Editing a minibinder against a Bacteroidales outer membrane protein

The target is an outer membrane protein beta-barrel domain-containing protein from Bacteroidales: MKKFIYAAALLLMLATVKTHAQTFMDRVHFEFSAGTGMENKGITPVDFSFKSQVEFVSIAYLFVTVEDNISLYKNKEVKTYYNGVSLGGGLGVKLLDGVKSIHALDVRAKALSSVGCPSWNRSSYDISLAWYLRSYRFSPVVELGYRFIDSHTSGLSNCGNAFLSIGFRY

The starting design is a minibinder of 86 residues: SSKKFHAQMALFGLLMIQYMTLIQARQDAEDKGDKKLKQEIEDHMDELKKQMANIPNMSMKQLAKTMTEMAEKFIPIILKVMALND

Backbone model:
């Protein structure tokens, strides 16, 4: 997992160096979002995400993300939570590139891993669709997808959640 | 202008990516006992903090220059870190 984070960061910085810096700034975007998902195995996620993304060709971009992951647990009489911070990276593909529209619809795939000392140590793998307004510098963004969680904490099993997030992209 | 603000935010995002990646890289260098690499990482992290703090004072030309220079310095460091984990 650490190798993926390092590789994503390396590729992003190589893209920065390969292009002219002025042109490159027009291809960099960031995104802040908050989301939740469908309960599974008593766990309801609440996630806050920051992404920084770089378009390396017209139809695709790489991104690095940090998330604050809050997992609300409810089982009969027991209510608790697990938290952690995750780092990750991913790829987005623009489905509407070349279509005359103010809308953008992107397929995204990302992988994240827990960092520090989380109460739920885990890796996750996401597939999602993101909608935003590409004709605007500042745009709302809505993301709908599924997160597969590979648990590394004893007593917490692998799981997955359909998720929905909203935020803004600049 | 709004173009300058976009460039400032882009630089901040890229430098923050480097900084957060290096938090993990610093731990890896420490775990492997590579004191020279750990010091290289810490020096670059210090420089990242300085540059991020200076972003409000940068011109468009300085923003572009900083973006390229910090990426160029980051690449050899992260390659060394990736070699540790082989």
């Amino acid at each position: 997992m650490k190798k993926f984070i390092y590789a994503a960061a390396l590729l992003l910085m190589l893209a920065t160096v390969k292009t002219h810096a002025q042109t490159f700034m027009d291809r960099v975007h960031f995104e802040f979002s908050a989301g939740t998902g469908m309960e599974n195995k008593g766990i309801t996620p609440v996630d806050f995400s920051f992404k920084s993304q770089v378009e390396f060709v017209s139809i695709a971009y790489l991104f690095v993300t940090v998330e604050d992951n809050i997992s609300l647990y409810k089982n009969k009489e027991v209510k608790t939570y697990y938290n952690g911070v995750s780092l990750g990276g991913g790829l987005g593909v623009k489905l509407l590139d070349g279509v005359k529209s103010i809308h953008a619809l992107d397929v995204r795939a990302k992988a994240l891993s827990s960092v520090g000392c989380p109460s739920w140590n885990r890796s996750s793998y996401d597939i999602s669709l993101a909608w935003y307004l590409r004709s605007y510098r500042f745009s709302p963004v809505v993301e709908l997808g599924y997160r597969f969680i590979d648990s590394h904490t004893s007593g917490l099993s692998n799981c997955g959640n359909a998720f929905l997030s909203i935020g803004f992209r600049y | 202008s709004s173009k300058k603000f976009h460039a400032q935010m882009a630089l901040f995002g890229l430098l923050m990516i480097q900084y957060m990646t290096l938090i993990q890289a610093r731990q890896d260098a420490e775990d492997k006992g590579d004191k020279k690499l750990k010091q290289e990482i810490e020096d670059h992290m210090d420089e990242l903090k300085k540059q991020m703090a200076n972003i409000p004072n940068m011109s468009m030309k300085q923003l572009a220059k900083t973006m390229t220079e910090m990426a160029e310095k980051f690449i050899p460091i992260i390659l060394k870190v990736m070699a540790l984990n082989d």

The site combines the target's N-terminal helical region, including Tyr6, Leu10, Met13 and Met25, with strand residues such as Phe30, Val64 and Tyr170. The binder meets it with helices 1 and 3. All structures and outcomes here come from computation, and none from experiment. Each variant edits the binder and is compared with the reference, the best design so far.

Problem: What does serine 2 to lysine do? This serine, at the start of helix 1, hydrogen-bonds to target Arg137.

Solution: The variant ranks better and becomes the reference. Lys2 has no steady partner, so its own contacts do not explain the gain. Farther along, binder Met16 and Met20 pick up target Phe50, which may reflect a shift of the helix.

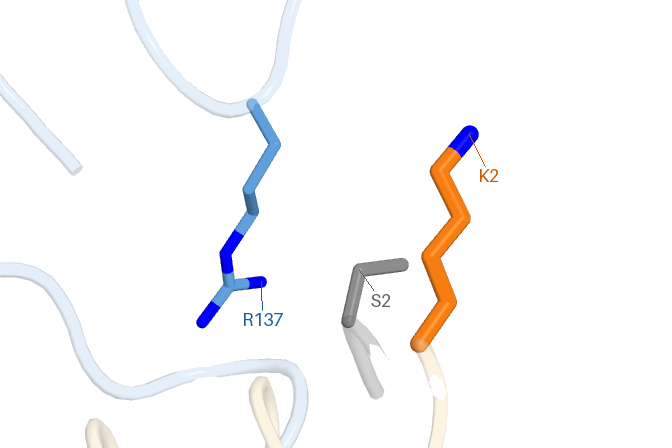
Serine 2 to lysine near target Arg137, with the old side chain gray, the new one orange and target residues blue. The close-ups each come from a single predicted structure, whose polar contacts are dashed; the text counts only contacts that most of the models share.

Problem: How does methionine 20 to serine fare? The methionine, in helix 1, rests against target Phe50, Val64, Val66 and Leu87.

Solution: It ranks far worse and is dropped. No reliable binding arrangement is predicted. A small polar serine probably cannot cover this hydrophobic patch on the strands.

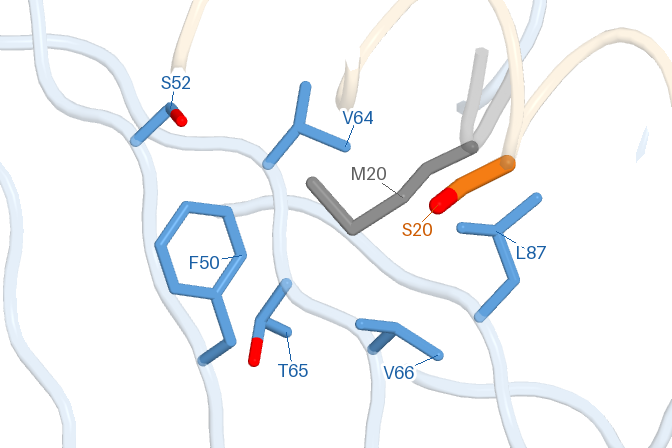
Methionine 20 to serine, with target Phe50, Val64, Val66 and Leu87.

Problem: What follows from isoleucine 17 to leucine? This helix 1 residue touches target Met13 and Ser52.

Solution: The edit outperforms the reference in silico and is kept. Leu17 retains target Ser52 and trades Met13 for Ala9 and Val64. Both side chains are nonpolar and equal in size, so the benefit likely comes from shape, as leucine branches farther from the backbone.

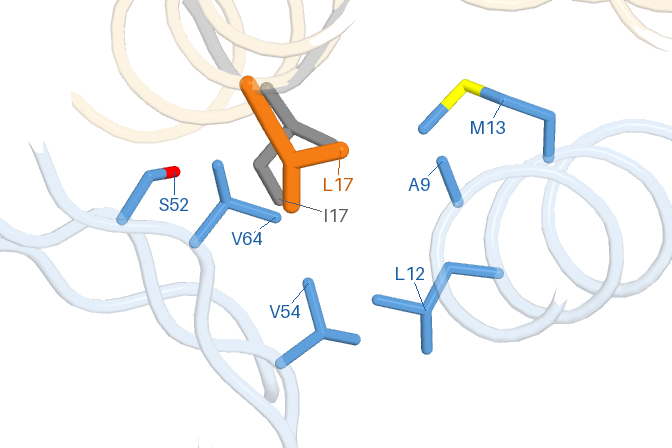
Isoleucine 17 to leucine, among target Ala9, Met13, Ser52 and Val64.

Problem: What happens with phenylalanine 5 to valine, methionine 9 to leucine and methionine 82 to tryptophan together? In helix 1, Phe5 touches target Tyr170, and Met9 touches target Phe30 and Tyr170. In helix 3, Met82 meets target Tyr6 and Ala7.

Solution: The combination ranks far worse and is discarded, with the binder's placement uncertain. Lost reach near target Tyr170 or crowding by the tryptophan could be responsible, but the edits cannot be separated.

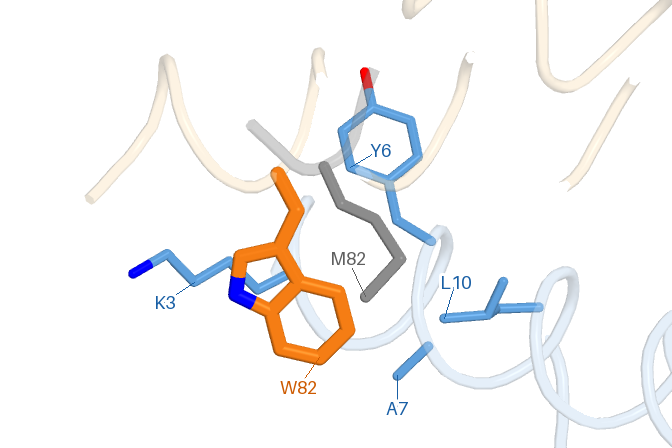
Methionine 82 to tryptophan, with target Tyr6, Ala7 and Leu10.

Problem: What is the effect of leucine 14 to glutamine? The leucine, midway along helix 1, lies against target Phe24 and Val28.

Solution: This edit is expected to reduce affinity sharply, so Leu14 stays. The prediction settles on no dependable complex, plausibly because burying a polar amide among hydrophobic side chains is costly.

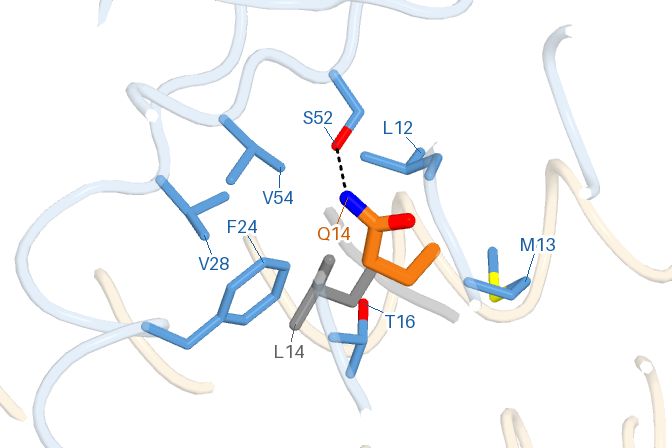
Leucine 14 to glutamine, with target Met13, Phe24 and Val28.

Problem: How do histidine 6 to lysine, leucine 17 to threonine and isoleucine 75 to threonine perform? His6, in helix 1, hydrogen-bonds to the target's Asp26, Arg137 and Met25 backbone. Leu17 touches target Ala9, Ser52 and Val64, while Ile75, in helix 3, touches target Leu10, Met13 and Leu14.

Solution: They underperform in silico and are not kept. Lys6 bonds only to target Tyr170, through its own backbone. Thr17 touches target Met13 and hydrogen-bonds to Ser52, and Thr75 retains only target Leu10. The new bonds may not repay the lost packing and histidine bonds.

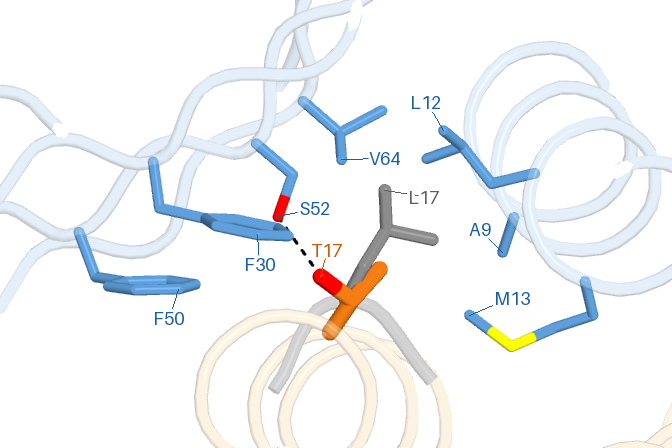
Leucine 17 to threonine, with target Met13, Ser52 and Val64.

Problem: What about histidine 6 to arginine alone? The histidine lies against target Arg137 and bonds to it, to Asp26 and to the Met25 backbone.

Solution: The variant ranks worse, and the reference stands. Arg6 forms a salt bridge with target Asp26 but brings its positive charge close to target Arg137. Repulsion and lost hydrogen bonds probably outweigh the new pairing.

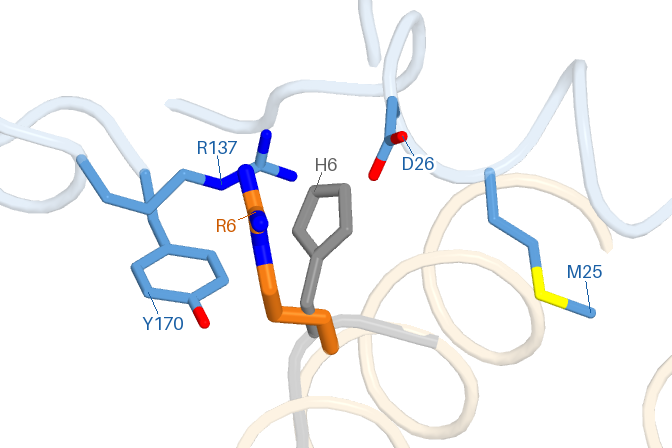
Histidine 6 to arginine, with target Met25, Asp26 and Arg137.

Problem: What comes of alanine 7 to methionine, methionine 20 to isoleucine and glutamine 24 to methionine, all in helix 1? Ala7 touches target Met25, Met20 spans target Phe50, Val64, Thr65, Val66 and Leu87, and Gln24 meets target Lys2 and Tyr6.

Solution: Together they are expected to enhance affinity, and all are carried forward. Met7 adds target Ala21 and Gln22, while Ile20 keeps target Phe50 and Val64. Met24 touches target Ile5, Tyr6 and Leu87, preserving its backbone bond to Tyr6. Wider nonpolar coverage may explain the gain, though no single edit can be credited.

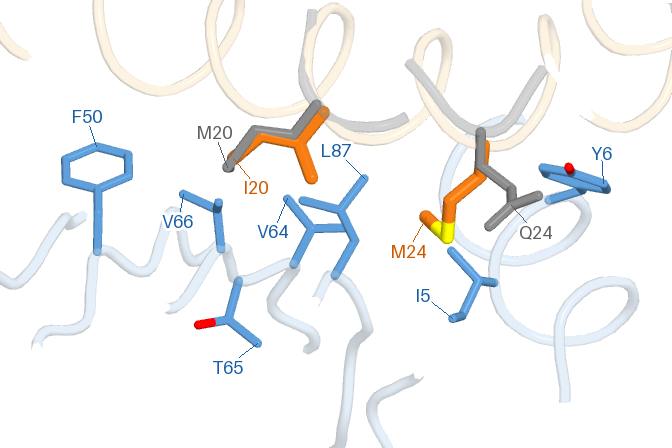
Methionine 20 to isoleucine and glutamine 24 to methionine, with target Tyr6, Phe50, Val64 and Leu87.

Problem: Where does a variant with histidine 6 to methionine, phenylalanine 12 to valine and alanine 25 to phenylalanine rank? Along helix 1, His6 touches target Met25 and Arg137 and bonds to Tyr170. Phe12 meets target Phe30 and Phe50, and Ala25 sits against target Tyr6.

Solution: It ranks far worse and is set aside, without a trustworthy model of the complex. A lost hydrogen bond, reduced aromatic packing and crowding at target Tyr6 are all possible causes.

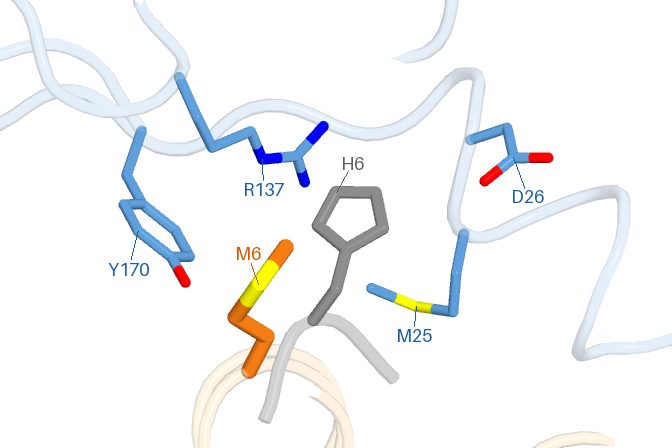
Histidine 6 to methionine, with target Met25, Arg137 and Tyr170.

Problem: What does alanine 71 to valine change? This helix 3 alanine faces target Met13 and Thr16.

Solution: Valine underperforms in silico, so alanine remains. Val71 has the same partners, while binder Met7 loses target Ala21 and Gln22. The extra bulk may nudge the helices apart, and valine is also less suited to a helix.

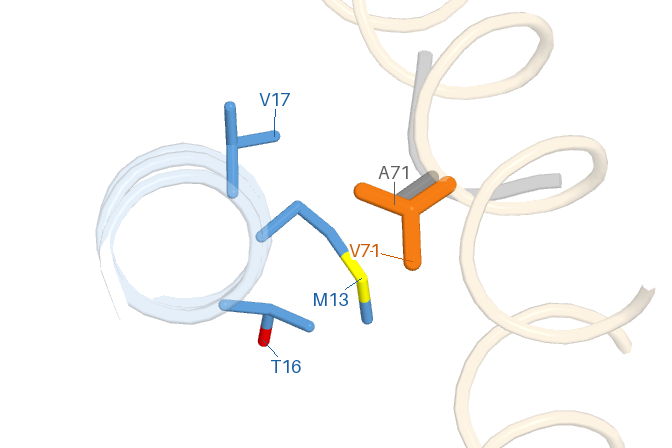
Alanine 71 to valine, with target Met13, Thr16 and Val17.

Problem: How does leucine 14 to glutamine behave in the present reference? Here the leucine touches target Met13 and Phe24.

Solution: Again it ranks far worse and is rejected. Gln14 keeps target Met13 and hydrogen-bonds to Thr16 but loses Phe24, and binder Phe12 parts from target Phe30 and Phe50. The polar bond seems a poor exchange for hydrophobic packing.

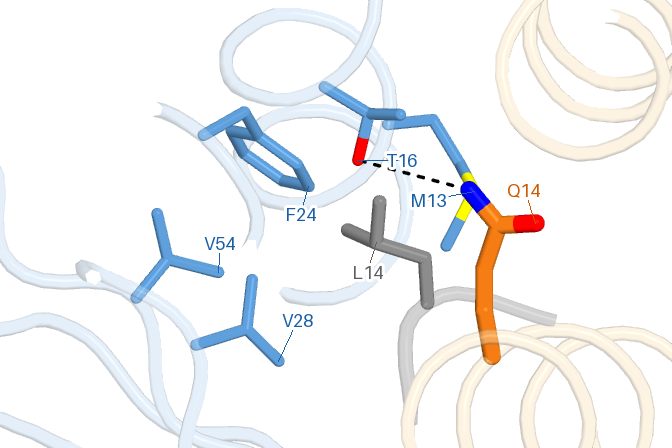
Leucine 14 to glutamine, with target Met13, Thr16 and Phe24.

Problem: What results from isoleucine 20 to serine, methionine 24 to glutamine and leucine 79 to glutamate? Ile20 touches target Phe50 and Val64, Met24 touches target Ile5, Tyr6 and Leu87, and Leu79, in helix 3, touches target Leu10.

Solution: The set is expected to reduce affinity greatly and is dropped. The binder cannot be placed with confidence. Each edit makes a nonpolar contact polar or charged, and serine at position 20 is a likely contributor, given its earlier result alone.

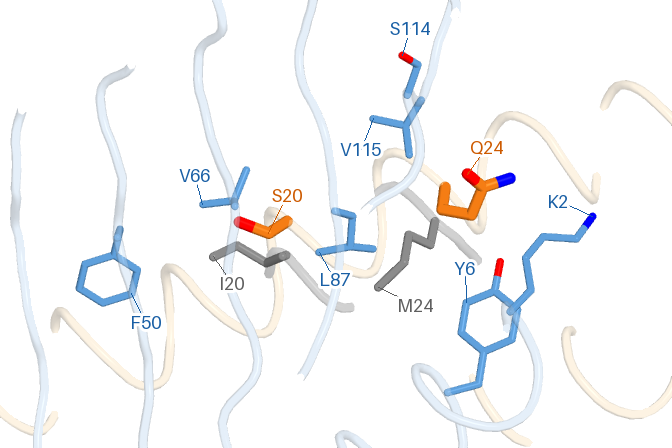
Isoleucine 20 to serine and methionine 24 to glutamine, with target Tyr6, Phe50 and Leu87.

Problem: How does phenylalanine 5 to glutamate compare? The phenylalanine rests on target Tyr170.

Solution: It ranks worse, leaving the reference unchanged. Glu5 finds no lasting contact, which suggests that the target's tyrosine is better served by a neighboring ring than by a carboxylate that prefers water.

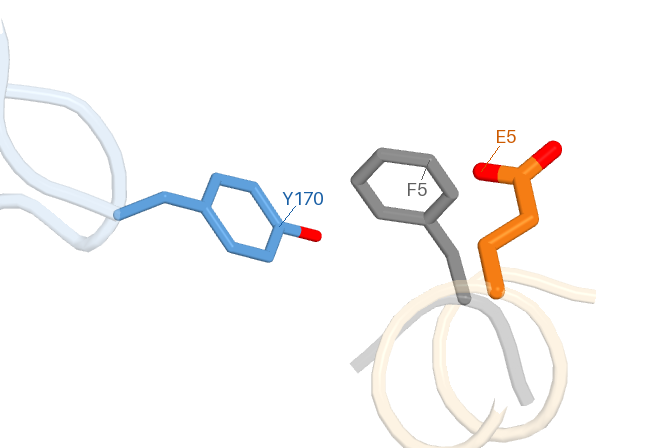
Phenylalanine 5 to glutamate, near target Tyr170.

Problem: What does leucine 14 to asparagine do? The leucine's partners are target Met13 and Phe24.

Solution: The variant underperforms by a wide margin in silico and is not adopted. Like glutamine, Asn14 keeps target Met13, bonds to Thr16 and loses Phe24. Amides of different lengths fare alike, pointing to polarity as the likely cause.

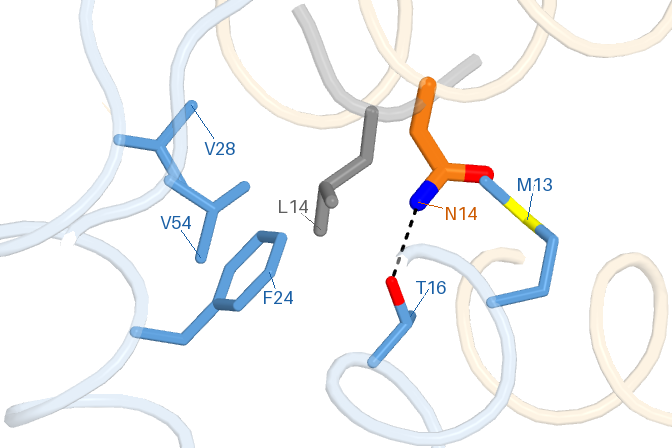
Leucine 14 to asparagine, with target Met13, Thr16 and Phe24.

Problem: What happens with alanine 10 to serine? This helix 1 alanine sits against target Met25 and Val28.

Solution: The edit is expected to reduce affinity, so Ala10 stays. Ser10 hydrogen-bonds to the target's Arg137 and Met25 backbone but no longer touches Val28. Those bonds may not cover the cost of taking a hydroxyl out of water.

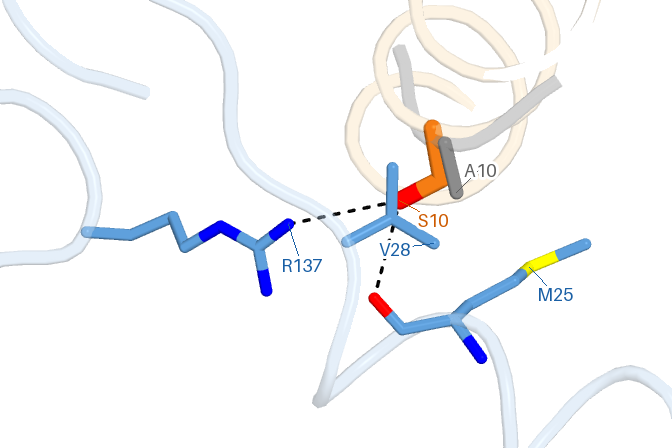
Alanine 10 to serine, with target Met25, Val28 and Arg137.

Problem: How do phenylalanine 5 to tyrosine, isoleucine 78 to methionine and asparagine 85 to methionine fare? Phe5 touches target Tyr170. In helix 3, Ile78 meets target Tyr6 and Leu10, and Asn85 only grazes target Lys3.

Solution: This variant ranks better and takes over as the reference. Tyr5 keeps target Tyr170, and Met78 keeps only target Tyr6. Met85 lies against target Lys3 and bonds to it through its own backbone. That may secure the end of helix 3, but each edit's share is unknown.

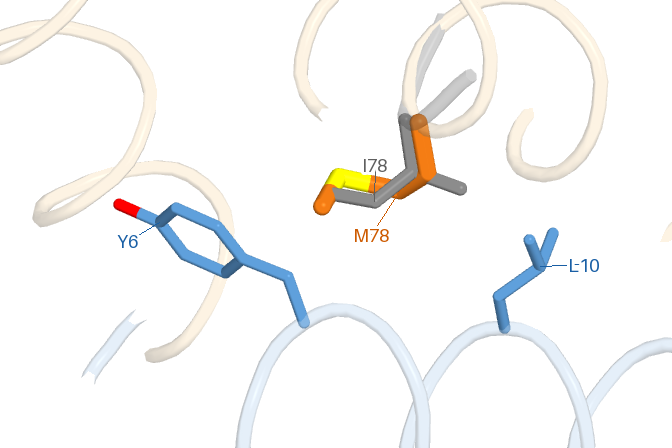
Isoleucine 78 to methionine, with target Tyr6 and Leu10.

Problem: What follows from histidine 6 to arginine, lysine 35 to glutamate and methionine 78 to isoleucine? His6 bonds to target Asp26 and Tyr170 and touches Arg137. Lys35, in helix 2, has no steady target partner, and Met78 touches target Tyr6.

Solution: The combination ranks far worse and is discarded. Arg6 again pairs with target Asp26 close to the positive Arg137, Glu35 makes no stable contact, and Ile78 keeps target Tyr6. Repulsion probably contributes, though these contacts do not explain the size of the drop.

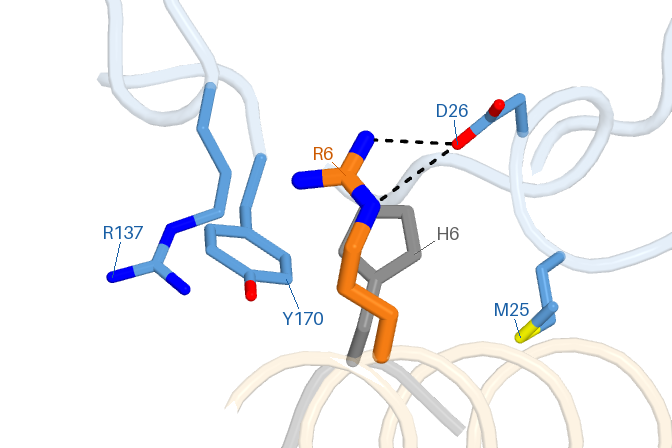
Histidine 6 to arginine, with target Asp26, Arg137 and Tyr170.

Problem: What is the effect of leucine 14 to methionine? In this reference the leucine touches target Phe24 and Val28.

Solution: The two rank about the same, and Leu14 is retained. Met14 keeps target Phe24 and exchanges Val28 for Met13 and Thr16. Another hydrophobic side chain of similar size can apparently fill this space.

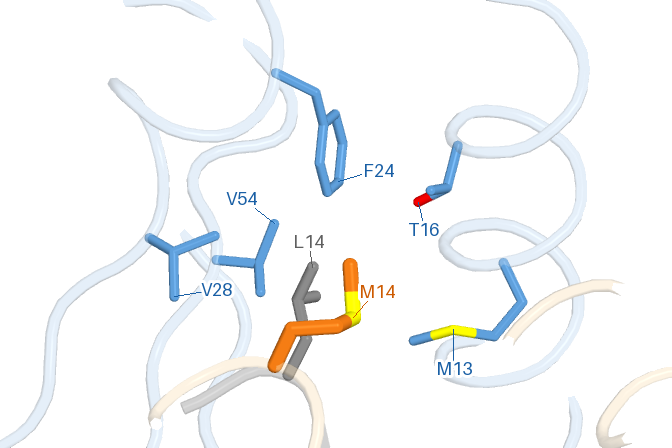
Leucine 14 to methionine, with target Met13, Thr16, Phe24 and Val28.

The best design overall carries Lys2, Tyr5, Met7, Leu17, Ile20, Met24, Met78 and Met85. It ranks far better than the start, with a confidently predicted interface. Its sequence is: SKKKYHMQMALFGLLMLQYITLIMARQDAEDKGDKKLKQEIEDHMDELKKQMANIPNMSMKQLAKTMTEMAEKFIPIMLKVMALMD

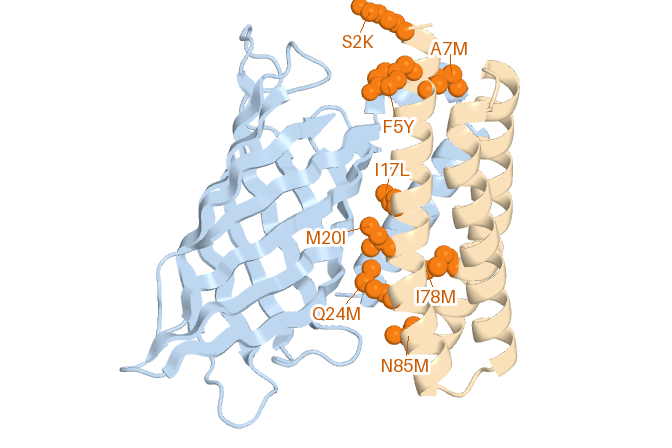
The whole final complex, with the target pale blue, the binder pale orange and side chains that differ from the start as orange spheres.

The predictions favor a largely hydrophobic face across helices 1 and 3. The clearest preferences in the binder are leucine or methionine at 14, against target Phe24, leucine at 17, and a substantial nonpolar residue at 20, over target Phe50 and Val64. Alanine is favored in the close fits at 10 and 71, an aromatic ring at 5 beside target Tyr170, and histidine at 6 beside target Asp26 and Arg137. Methionines at 7, 24, 78 and 85, along with binder Phe12, Ile75, Leu79 and Met82, extend the packing, though their support comes only from combined edits.

The predictions disfavor polar replacements at binder positions 10, 14 and 20, even where new hydrogen bonds form. They also argue against glutamate at 5, the bulkier valine at 71, and a positive charge at 6 next to target Arg137.